A nanobody against a Bryobacterales sigma-70 family RNA polymerase sigma factor

Target sequence, possibly one domain of the protein: MTTDFQSFYQQHSQTVFRTALRVTGNPADAEDVLQTVFMRLLKSDQRDNPRFAAEAYLRRAATNASIDIIRRRNSQNETSLELGRERAGPESTAFLKQRLREALSKIPPQDAELFCLKHLEGLSYEELSEQFGIERGTVASRLHRIRHTLQFEIAK

Starting nanobody (VHH), 126 residues: QVQLVESGGGLVQAGGSLRLSCAVSGRTLRIIRAGWFRQAPGKEREFVATIFRRGSATLYADSVKGRFTISRDTAKNMVFLQMNSLKIEDTALYYCAVLVLETDEDDGEPTAEFYWGQGTQVTVSS

Modelled complex:
Amino acid sequence: MTTDFQSFYQQHSQTVFRTALRVTGNPADAEDVLQTVFMRLLKSDQRDNPRFAAEAYLRRAATNASIDIIRRRNSQNETSLELGRERAGPESTAFLKQRLREALSKIPPQDAELFCLKHLEGLSYEELSEQFGIERGTVASRLHRIRHTLQFEIAK
Amino acid sequence: QVQLVESGGGLVQAGGSLRLSCAVSGRTLRIIRAGWFRQAPGKEREFVATIFRRGSATLYADSVKGRFTISRDTAKNMVFLQMNSLKIEDTALYYCAVLVLETDEDDGEPTAEFYWGQGTQVTVSS
Repeated sequence: MTTDFQSFYQQHSQTVFRTALRVTGNPADAEDVLQTVFMRLLKSDQRDNPRFAAEAYLRRAATNASIDIIRRRNSQNETSLELGRERAGPESTAFLKQRLREALSKIPPQDAELFCLKHLEGLSYEELSEQFGIERGTVASRLHRIRHTLQFEIAK
Repeated sequence: QVQLVESGGGLVQAGGSLRLSCAVSGRTLRIIRAGWFRQAPGKEREFVATIFRRGSATLYADSVKGRFTISRDTAKNMVFLQMNSLKIEDTALYYCAVLVLETDEDDGEPTAEFYWGQGTQVTVSS
């Protein structure tokens, strides 16, 4: 049976998991994010709120939870472990994604969130302006600075 | 391909108990979330209970808390719903659903896909 209810749960679970996987790069971490976000959603009255924008809320919640995880992981690996373990697949792509995650863990969480929502989740400047409550021009200037900072961190 | 078969439904008097089972079959299954939903005649499908792979954390709809218990047998890919102190209002078609970790056939990346069973009828009589 295909109903709005069935589609709602399918889409929302997939949205949270895929967002978390994009940010963390780790299926186990994405499961943790899914659990955290979905438990919060089901405990809240947001499901019954007529103004509830489920997709936008879940994408942002998943992004925030994912950033928290990569920051904790990077903080615990501050000594830069002997990471001699080989990474499978296209090395330049996987290597760059790992470098990006490391860089994201080193900038303010609010900046990492803004960057991920724009460049991993594909939100427009308008959507970011609405979600963050800041002017579109401010969104653009912050993202410009954030990209520059991340490029510097990746190049180190 | 993933298939779900629910069983254990039936007719029971109010105050009674039933145990629903959901057998999940498929190749290389990794179930990361399982749940039960129900739909009463003339009503919309509603959430009943869910259980996550990590930590076996559970969540229940307010209407069933304290009466229903979700559980799983990971080795057998089974999901269960123990329903106690049944009420007439619990009469519904009960669906099992699972979120399975898979590999995307287009790019080989991990993805999560949601699968539903056909449902098992629970009827609670006075």

The site was a helical surface of the target, where hydrophobic residues such as Phe5, Phe17, Leu34, Met39 and Leu42 lay among polar ones, including the acidic pair Glu31 and Asp32. The starting binder met it with all three CDRs and several framework residues. Numbering runs sequentially along each chain and follows no antibody scheme.

All structures and binding outcomes here were computed, and none was measured. Each variant was built on the best design so far, the incumbent, and compared with it.

1. Phe52→Arg replaced a CDR2 ring that packed against the target's Gln35 and Met39. Once it was introduced, the predicted interaction weakened, and the starting design remained the incumbent. The variant could not be placed reliably on the target. A flexible, charged side chain was probably a poor substitute for a flat ring lying against methionine.

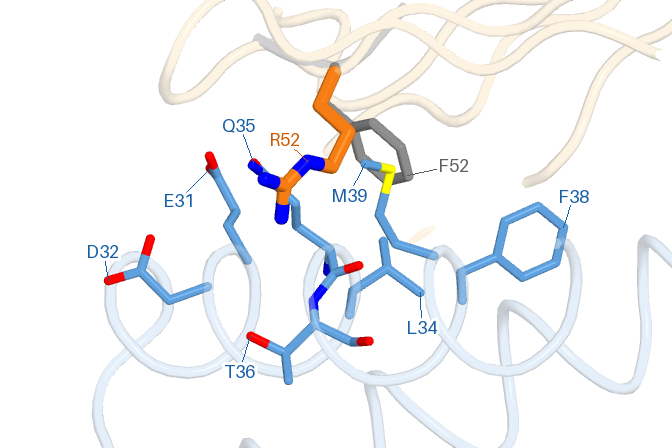
Phe52→Arg overlaid on the incumbent's pose near target Gln35, Phe38 and Met39, with the old side chain gray, the new one orange and target residues blue. These views use one predicted model apiece and draw its polar contacts as dashes; the discussion ignores those that don't recur across predictions.

2. Ala112→Val changed a CDR3 residue that lay against the target's Phe17 and hydrogen-bonded through its backbone to Gln14. The variant was predicted to bind much more tightly and became the incumbent. Valine kept both contacts and added packing on Ser13 and Gln14, while the binder's Pro110 gained Phe17 and its Trp116 gained Phe5. The two extra methyl groups probably filled space that alanine had left empty.

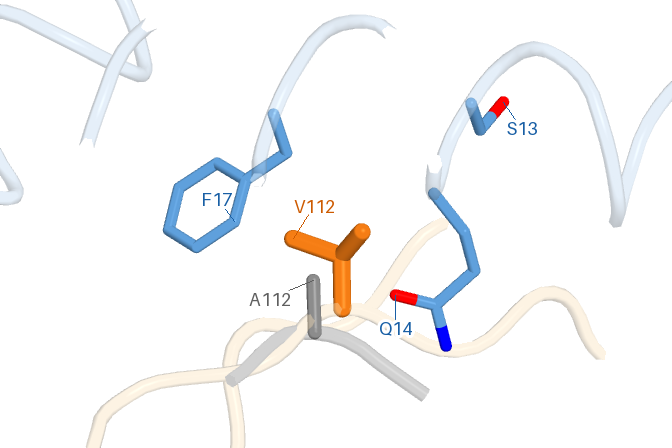
Ala112→Val with target Ser13, Gln14 and Phe17.

3. Phe52→Val, Ala57→Pro and Thr58→Ala came together in CDR2. Phe52 rested on the target's Gln35 and Met39; Ala57 only grazed those two, and Thr58 grazed Met39. With all three applied, predicted binding was greatly reduced, and the incumbent stayed. No trustworthy complex emerged. Losing the ring or constraining the loop with proline could have been responsible, but the effects could not be separated.

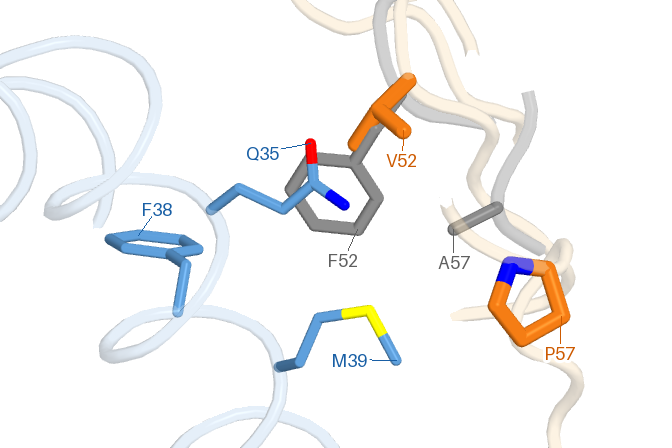
Phe52→Val and Ala57→Pro overlaid on the incumbent's pose, with target Gln35, Phe38 and Met39.

4. Phe52→His put a different aromatic ring at the position covering the target's Gln35 and Met39. Expected affinity decreased sharply, and the variant was dropped. Its binding mode was uncertain. Histidine is smaller and more polar than phenylalanine, so aromatic character alone seemed insufficient here.

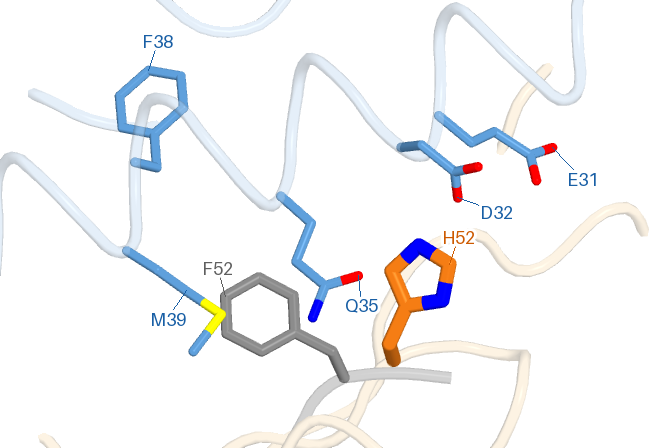
Phe52→His with target Gln35, Phe38 and Met39.

5. Ile32→Lys altered a CDR1 residue that packed against the target's Glu31. My read of the prediction was a large loss in affinity, leaving the incumbent in place. The model found no convincing pose. Although lysine could in principle pair with glutamate, the position probably depended more on isoleucine's compact nonpolar bulk.

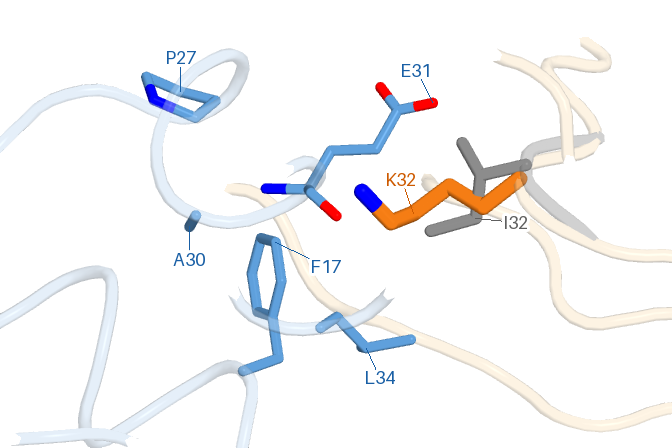
Ile32→Lys overlaid on the incumbent's pose, with target Phe17, Glu31 and Leu34.

6. Arg54→Gly in CDR2 was combined with Leu101→Gln and Pro110→Leu in CDR3. Arg54 packed on the target's Glu31 and Asp32, formed a salt bridge with Asp32 and made a backbone hydrogen bond to Gln35. Leu101 lay on Phe17, and Pro110 on Phe17, Leu21 and Pro27. Once these were introduced, the modelled interaction weakened severely, and none was kept. The variant had no dependable placement. It had lost a charge pair and disturbed the cover over Phe17 at once, so no single substitution could be blamed.

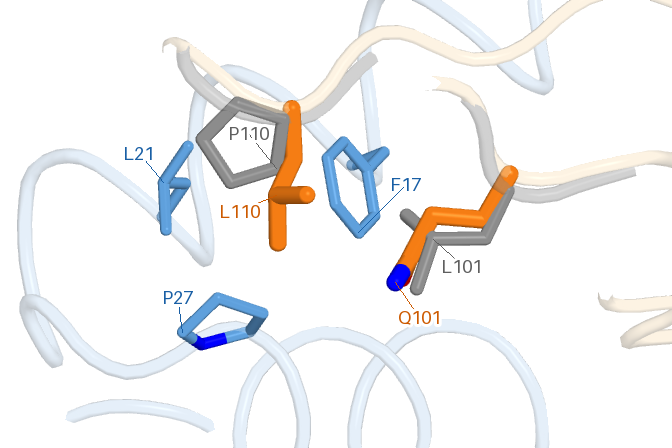
Pro110→Leu and Leu101→Gln overlaid on the incumbent's pose, with target Phe17, Leu21 and Pro27.

7. Phe52→Lys exchanged the ring on the target's Gln35 and Met39 for a long chain ending in an amine. This binder was predicted to bind far more loosely and was set aside. Its position on the target was unresolved. Like arginine and histidine, lysine presumably failed to supply a broad hydrophobic face.

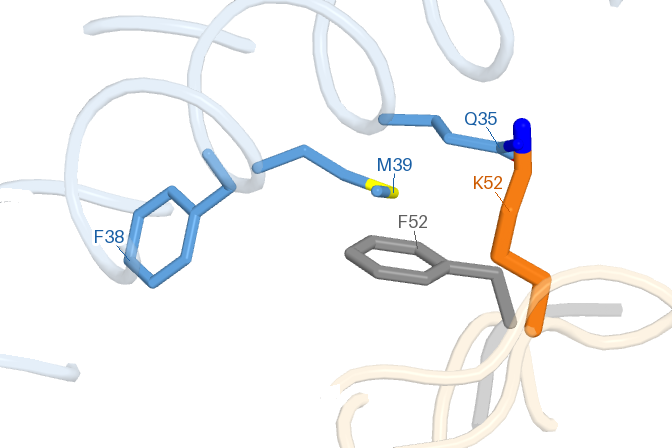
Phe52→Lys overlaid on the incumbent's pose, with target Gln35, Phe38 and Met39.

8. Ile32→His, Phe52→Leu and Val112→Tyr changed one residue in each CDR. Ile32 contacted the target's Glu31, Phe52 contacted Gln35 and Met39, and Val112 sat against Ser13, Gln14 and Phe17. With these applied, computed binding was much reduced, and the incumbent held. No reliable complex was obtained. Tyrosine may have been too large for valine's niche, though either accompanying substitution could also explain the loss.

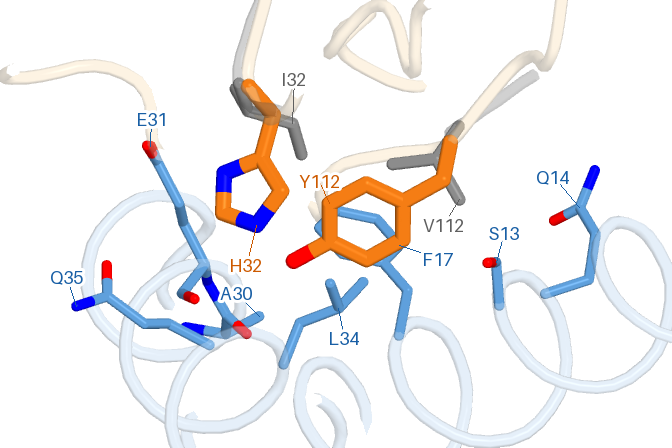
Val112→Tyr and Ile32→His overlaid on the incumbent's pose, with target Ser13, Gln14, Phe17 and Glu31.

9. Val112→Gln changed the CDR3 residue nestled against the target's Ser13, Gln14 and Phe17, with its backbone bonded to Gln14. Predicted affinity fell steeply, so valine stayed. The variant lacked a credible pose. Taken with the alanine result, this suggested a niche suited to a compact, branched hydrophobe, with glutamine too long or too polar.

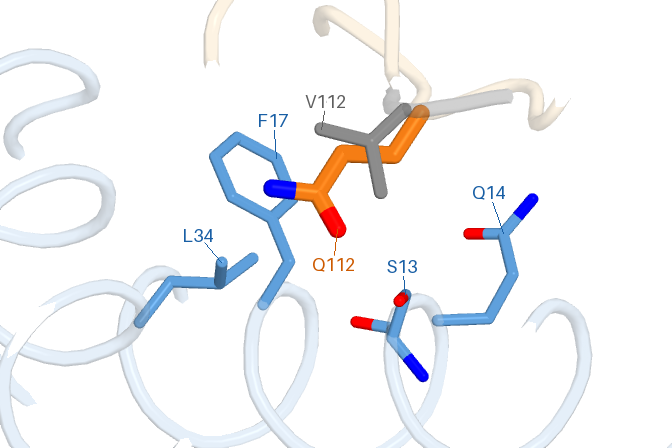
Val112→Gln overlaid on the incumbent's pose, with target Ser13, Gln14 and Phe17.

10. Phe52→Arg and Thr58→Ile in CDR2 were joined by Pro110→Lys in CDR3. Phe52 covered the target's Gln35 and Met39, Thr58 brushed Met39, and Pro110 packed on Phe17, Leu21 and Pro27. I read the prediction as a large loss in affinity, and the incumbent was unchanged. The model could not settle on a complex. Arg52 had already been unfavorable alone, and a charge on Pro110's hydrophobic patch may have compounded that.

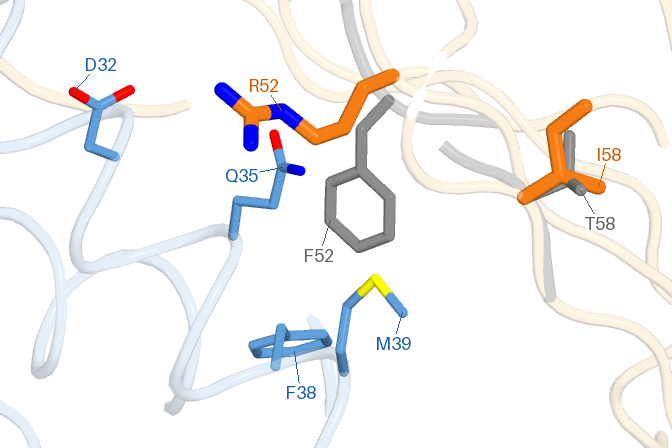
Phe52→Arg and Thr58→Ile overlaid on the incumbent's pose, with target Gln35, Phe38 and Met39.

11. Arg54→Asn replaced the CDR2 residue that formed a salt bridge with the target's Asp32, lay against Glu31 and bonded through its backbone to Gln35. Once it was introduced, the predicted interaction weakened greatly, and arginine was retained. Asn54 made no persistent target contact, although the binder's Arg33 gained a hydrogen bond to Ser13. The acidic pair probably needed arginine's reach and positive charge.

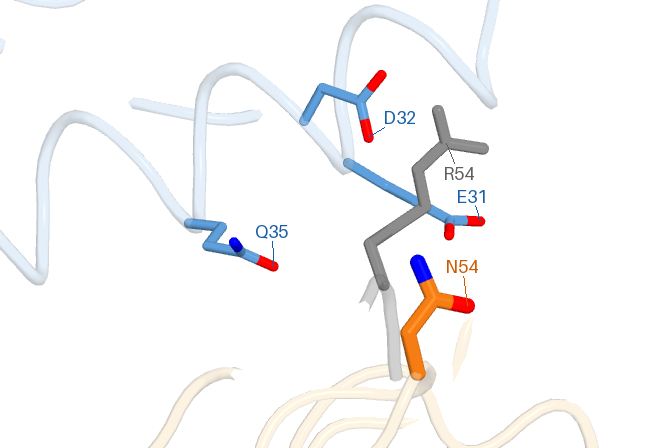
Arg54→Asn with target Glu31, Asp32 and Gln35.

12. Thr50→Leu changed a CDR2 residue in marginal contact with the target's Leu42. The variant was predicted to bind more tightly and took over as incumbent. Leu50 itself still only brushed Leu42. Elsewhere, the binder's Arg33 gained hydrogen bonds to Ser13 and the Tyr9 backbone, and Ala57 packed on Met39. Packing was lost between Arg33 and Phe38, Phe47 and Leu42, and Arg54 and Glu31. The benefit may have come indirectly, as neighbors resettled around the larger side chain.

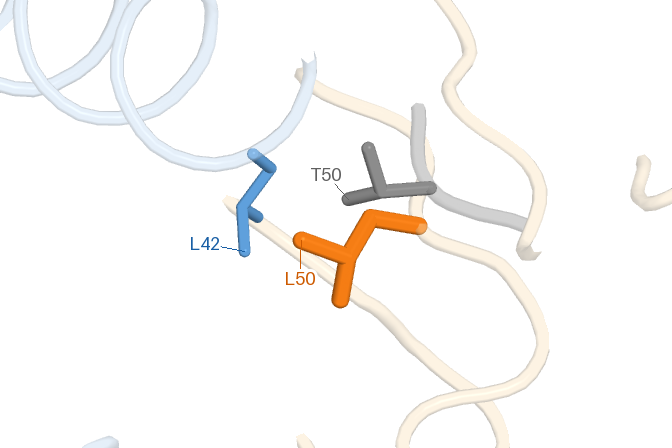
Thr50→Leu with target Leu42.

13. Arg53→Leu altered the CDR2 residue that formed a salt bridge with the target's Glu31. With it applied, expected binding was reduced, and the variant was discarded. Leu53 had no lasting contact with the target. The binder's Arg33–Tyr9 and Arg54–Gln35 hydrogen bonds went too, as did Ala57's packing on Met39. A few new contacts, including Phe47 on Leu42 and Phe52 on Leu34, apparently could not offset these losses and the missing charge pair.

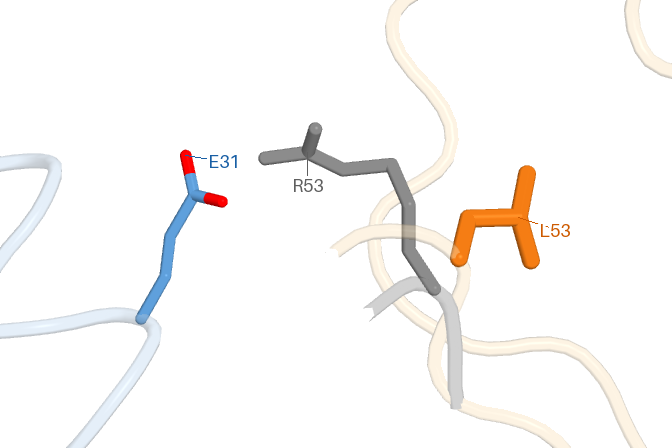
Arg53→Leu with target Glu31.

14. Thr58→Leu enlarged a CDR2 residue that scarcely reached the target's Met39. Modelled affinity decreased, and threonine stayed. Leu58 remained just as peripheral. The binder's Ala57 gained packing on Gln35, while Arg54 lost its backbone hydrogen bond to that residue. A small shift in the loop was a plausible cause, as the side chain's own contacts explained little.

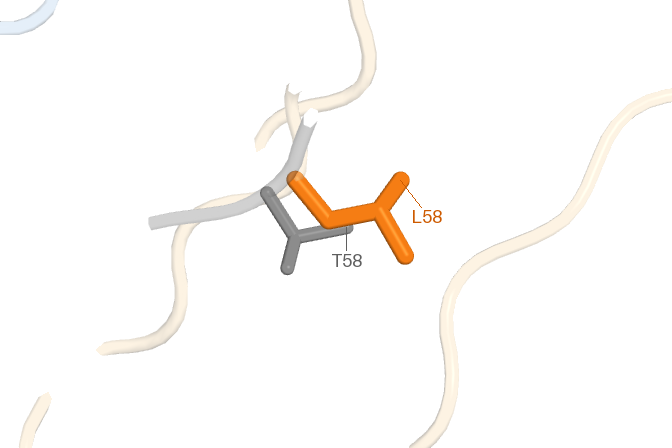
Thr58→Leu, with no target residue close enough to be drawn.

15. Arg33→Ile replaced the CDR1 residue that hydrogen-bonded to the target's Ser13 and Tyr9 backbone. My read of the calculation was a loss in affinity, so the incumbent stood. Ile33 packed on Tyr9, and the binder's Phe37 and Phe47 picked up Gln6 and Phe5, respectively. Isoleucine's side chain cannot donate hydrogen bonds, and the added packing was probably worth less than the two that were lost.

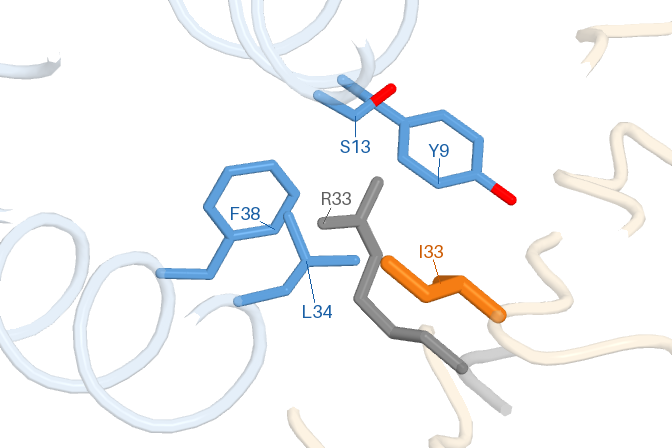
Arg33→Ile with target Tyr9, Ser13, Leu34 and Phe38.

16. Leu99→Arg changed a CDR3 residue packed against the target's Ser13 and Leu34. Once it was introduced, the computed interaction weakened drastically, and the variant was not kept. The binder adopted a different pose, with Arg99 forming a salt bridge to the target's Glu78, packing on Lys156 and hydrogen-bonding to its backbone. The original site probably could not accommodate a long, charged side chain against Leu34.

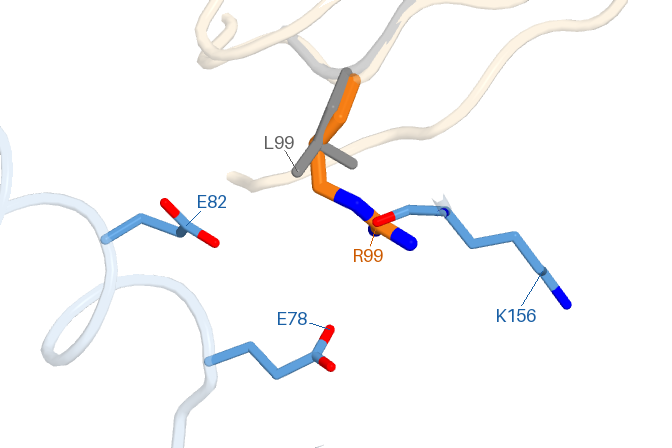
Leu99→Arg with target Glu78, Glu82 and Lys156, the old binder overlaid on the new pose.

17. Leu59→Val in CDR2 came with Asp107→Thr and Thr111→Ser in CDR3. Leu59 packed on the target's Met39, Leu42 and Lys43, Asp107 made no regular contact, and Thr111 grazed Phe17. This variant was predicted to bind more tightly and became the incumbent, carrying all three forward. Val59 packed only on Leu42, Thr107 stayed off the target, and Ser111 still grazed Phe17. The contacts did not explain the gain, and no substitution could be credited individually.

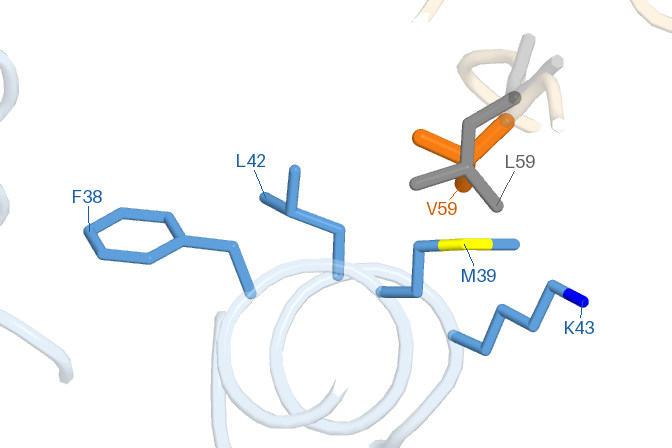
Leu59→Val with target Phe38, Met39, Leu42 and Lys43.

That last variant was the best overall, carrying Thr50→Leu, Leu59→Val, Asp107→Thr, Thr111→Ser and Ala112→Val. Its interface was modelled with confidence, and its predicted binding was far stronger than the starting design's.

Final sequence: QVQLVESGGGLVQAGGSLRLSCAVSGRTLRIIRAGWFRQAPGKEREFVALIFRRGSATVYADSVKGRFTISRDTAKNMVFLQMNSLKIEDTALYYCAVLVLETDEDTGEPSVEFYWGQGTQVTVSS

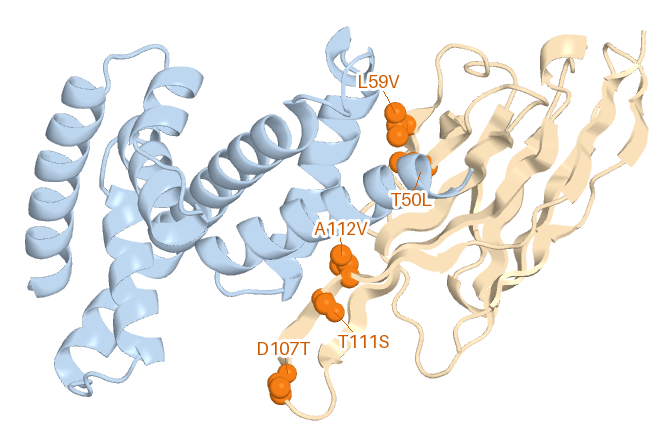
The whole final complex, with the target pale blue, the binder pale orange and the side chains that differ from the start as orange spheres.

Against this target, the predictions favored closely fitted hydrophobic packing. They preferred valine at binder position 112 against Gln14 and Phe17, phenylalanine at 52 against Gln35, Phe38 and Met39, and leucine at 50 beside Leu42. Ile32 on Glu31 and Leu99 on Leu34 were best left nonpolar. The binder's Leu101 and Pro110 also covered Phe17, but were changed only in combinations. Its Phe37, Arg45, Phe47, Phe114 and Trp116 packed around the target's Phe5 and Tyr9 and were never varied.

On the polar side, the predictions favored three binder arginines: Arg53 for Glu31, Arg54 for Asp32, and Arg33 for Ser13 and the Tyr9 backbone. They disfavored trading these for neutral residues, putting charged or polar side chains at 32, 52, 99 or 112, and placing leucine at the peripheral position 58.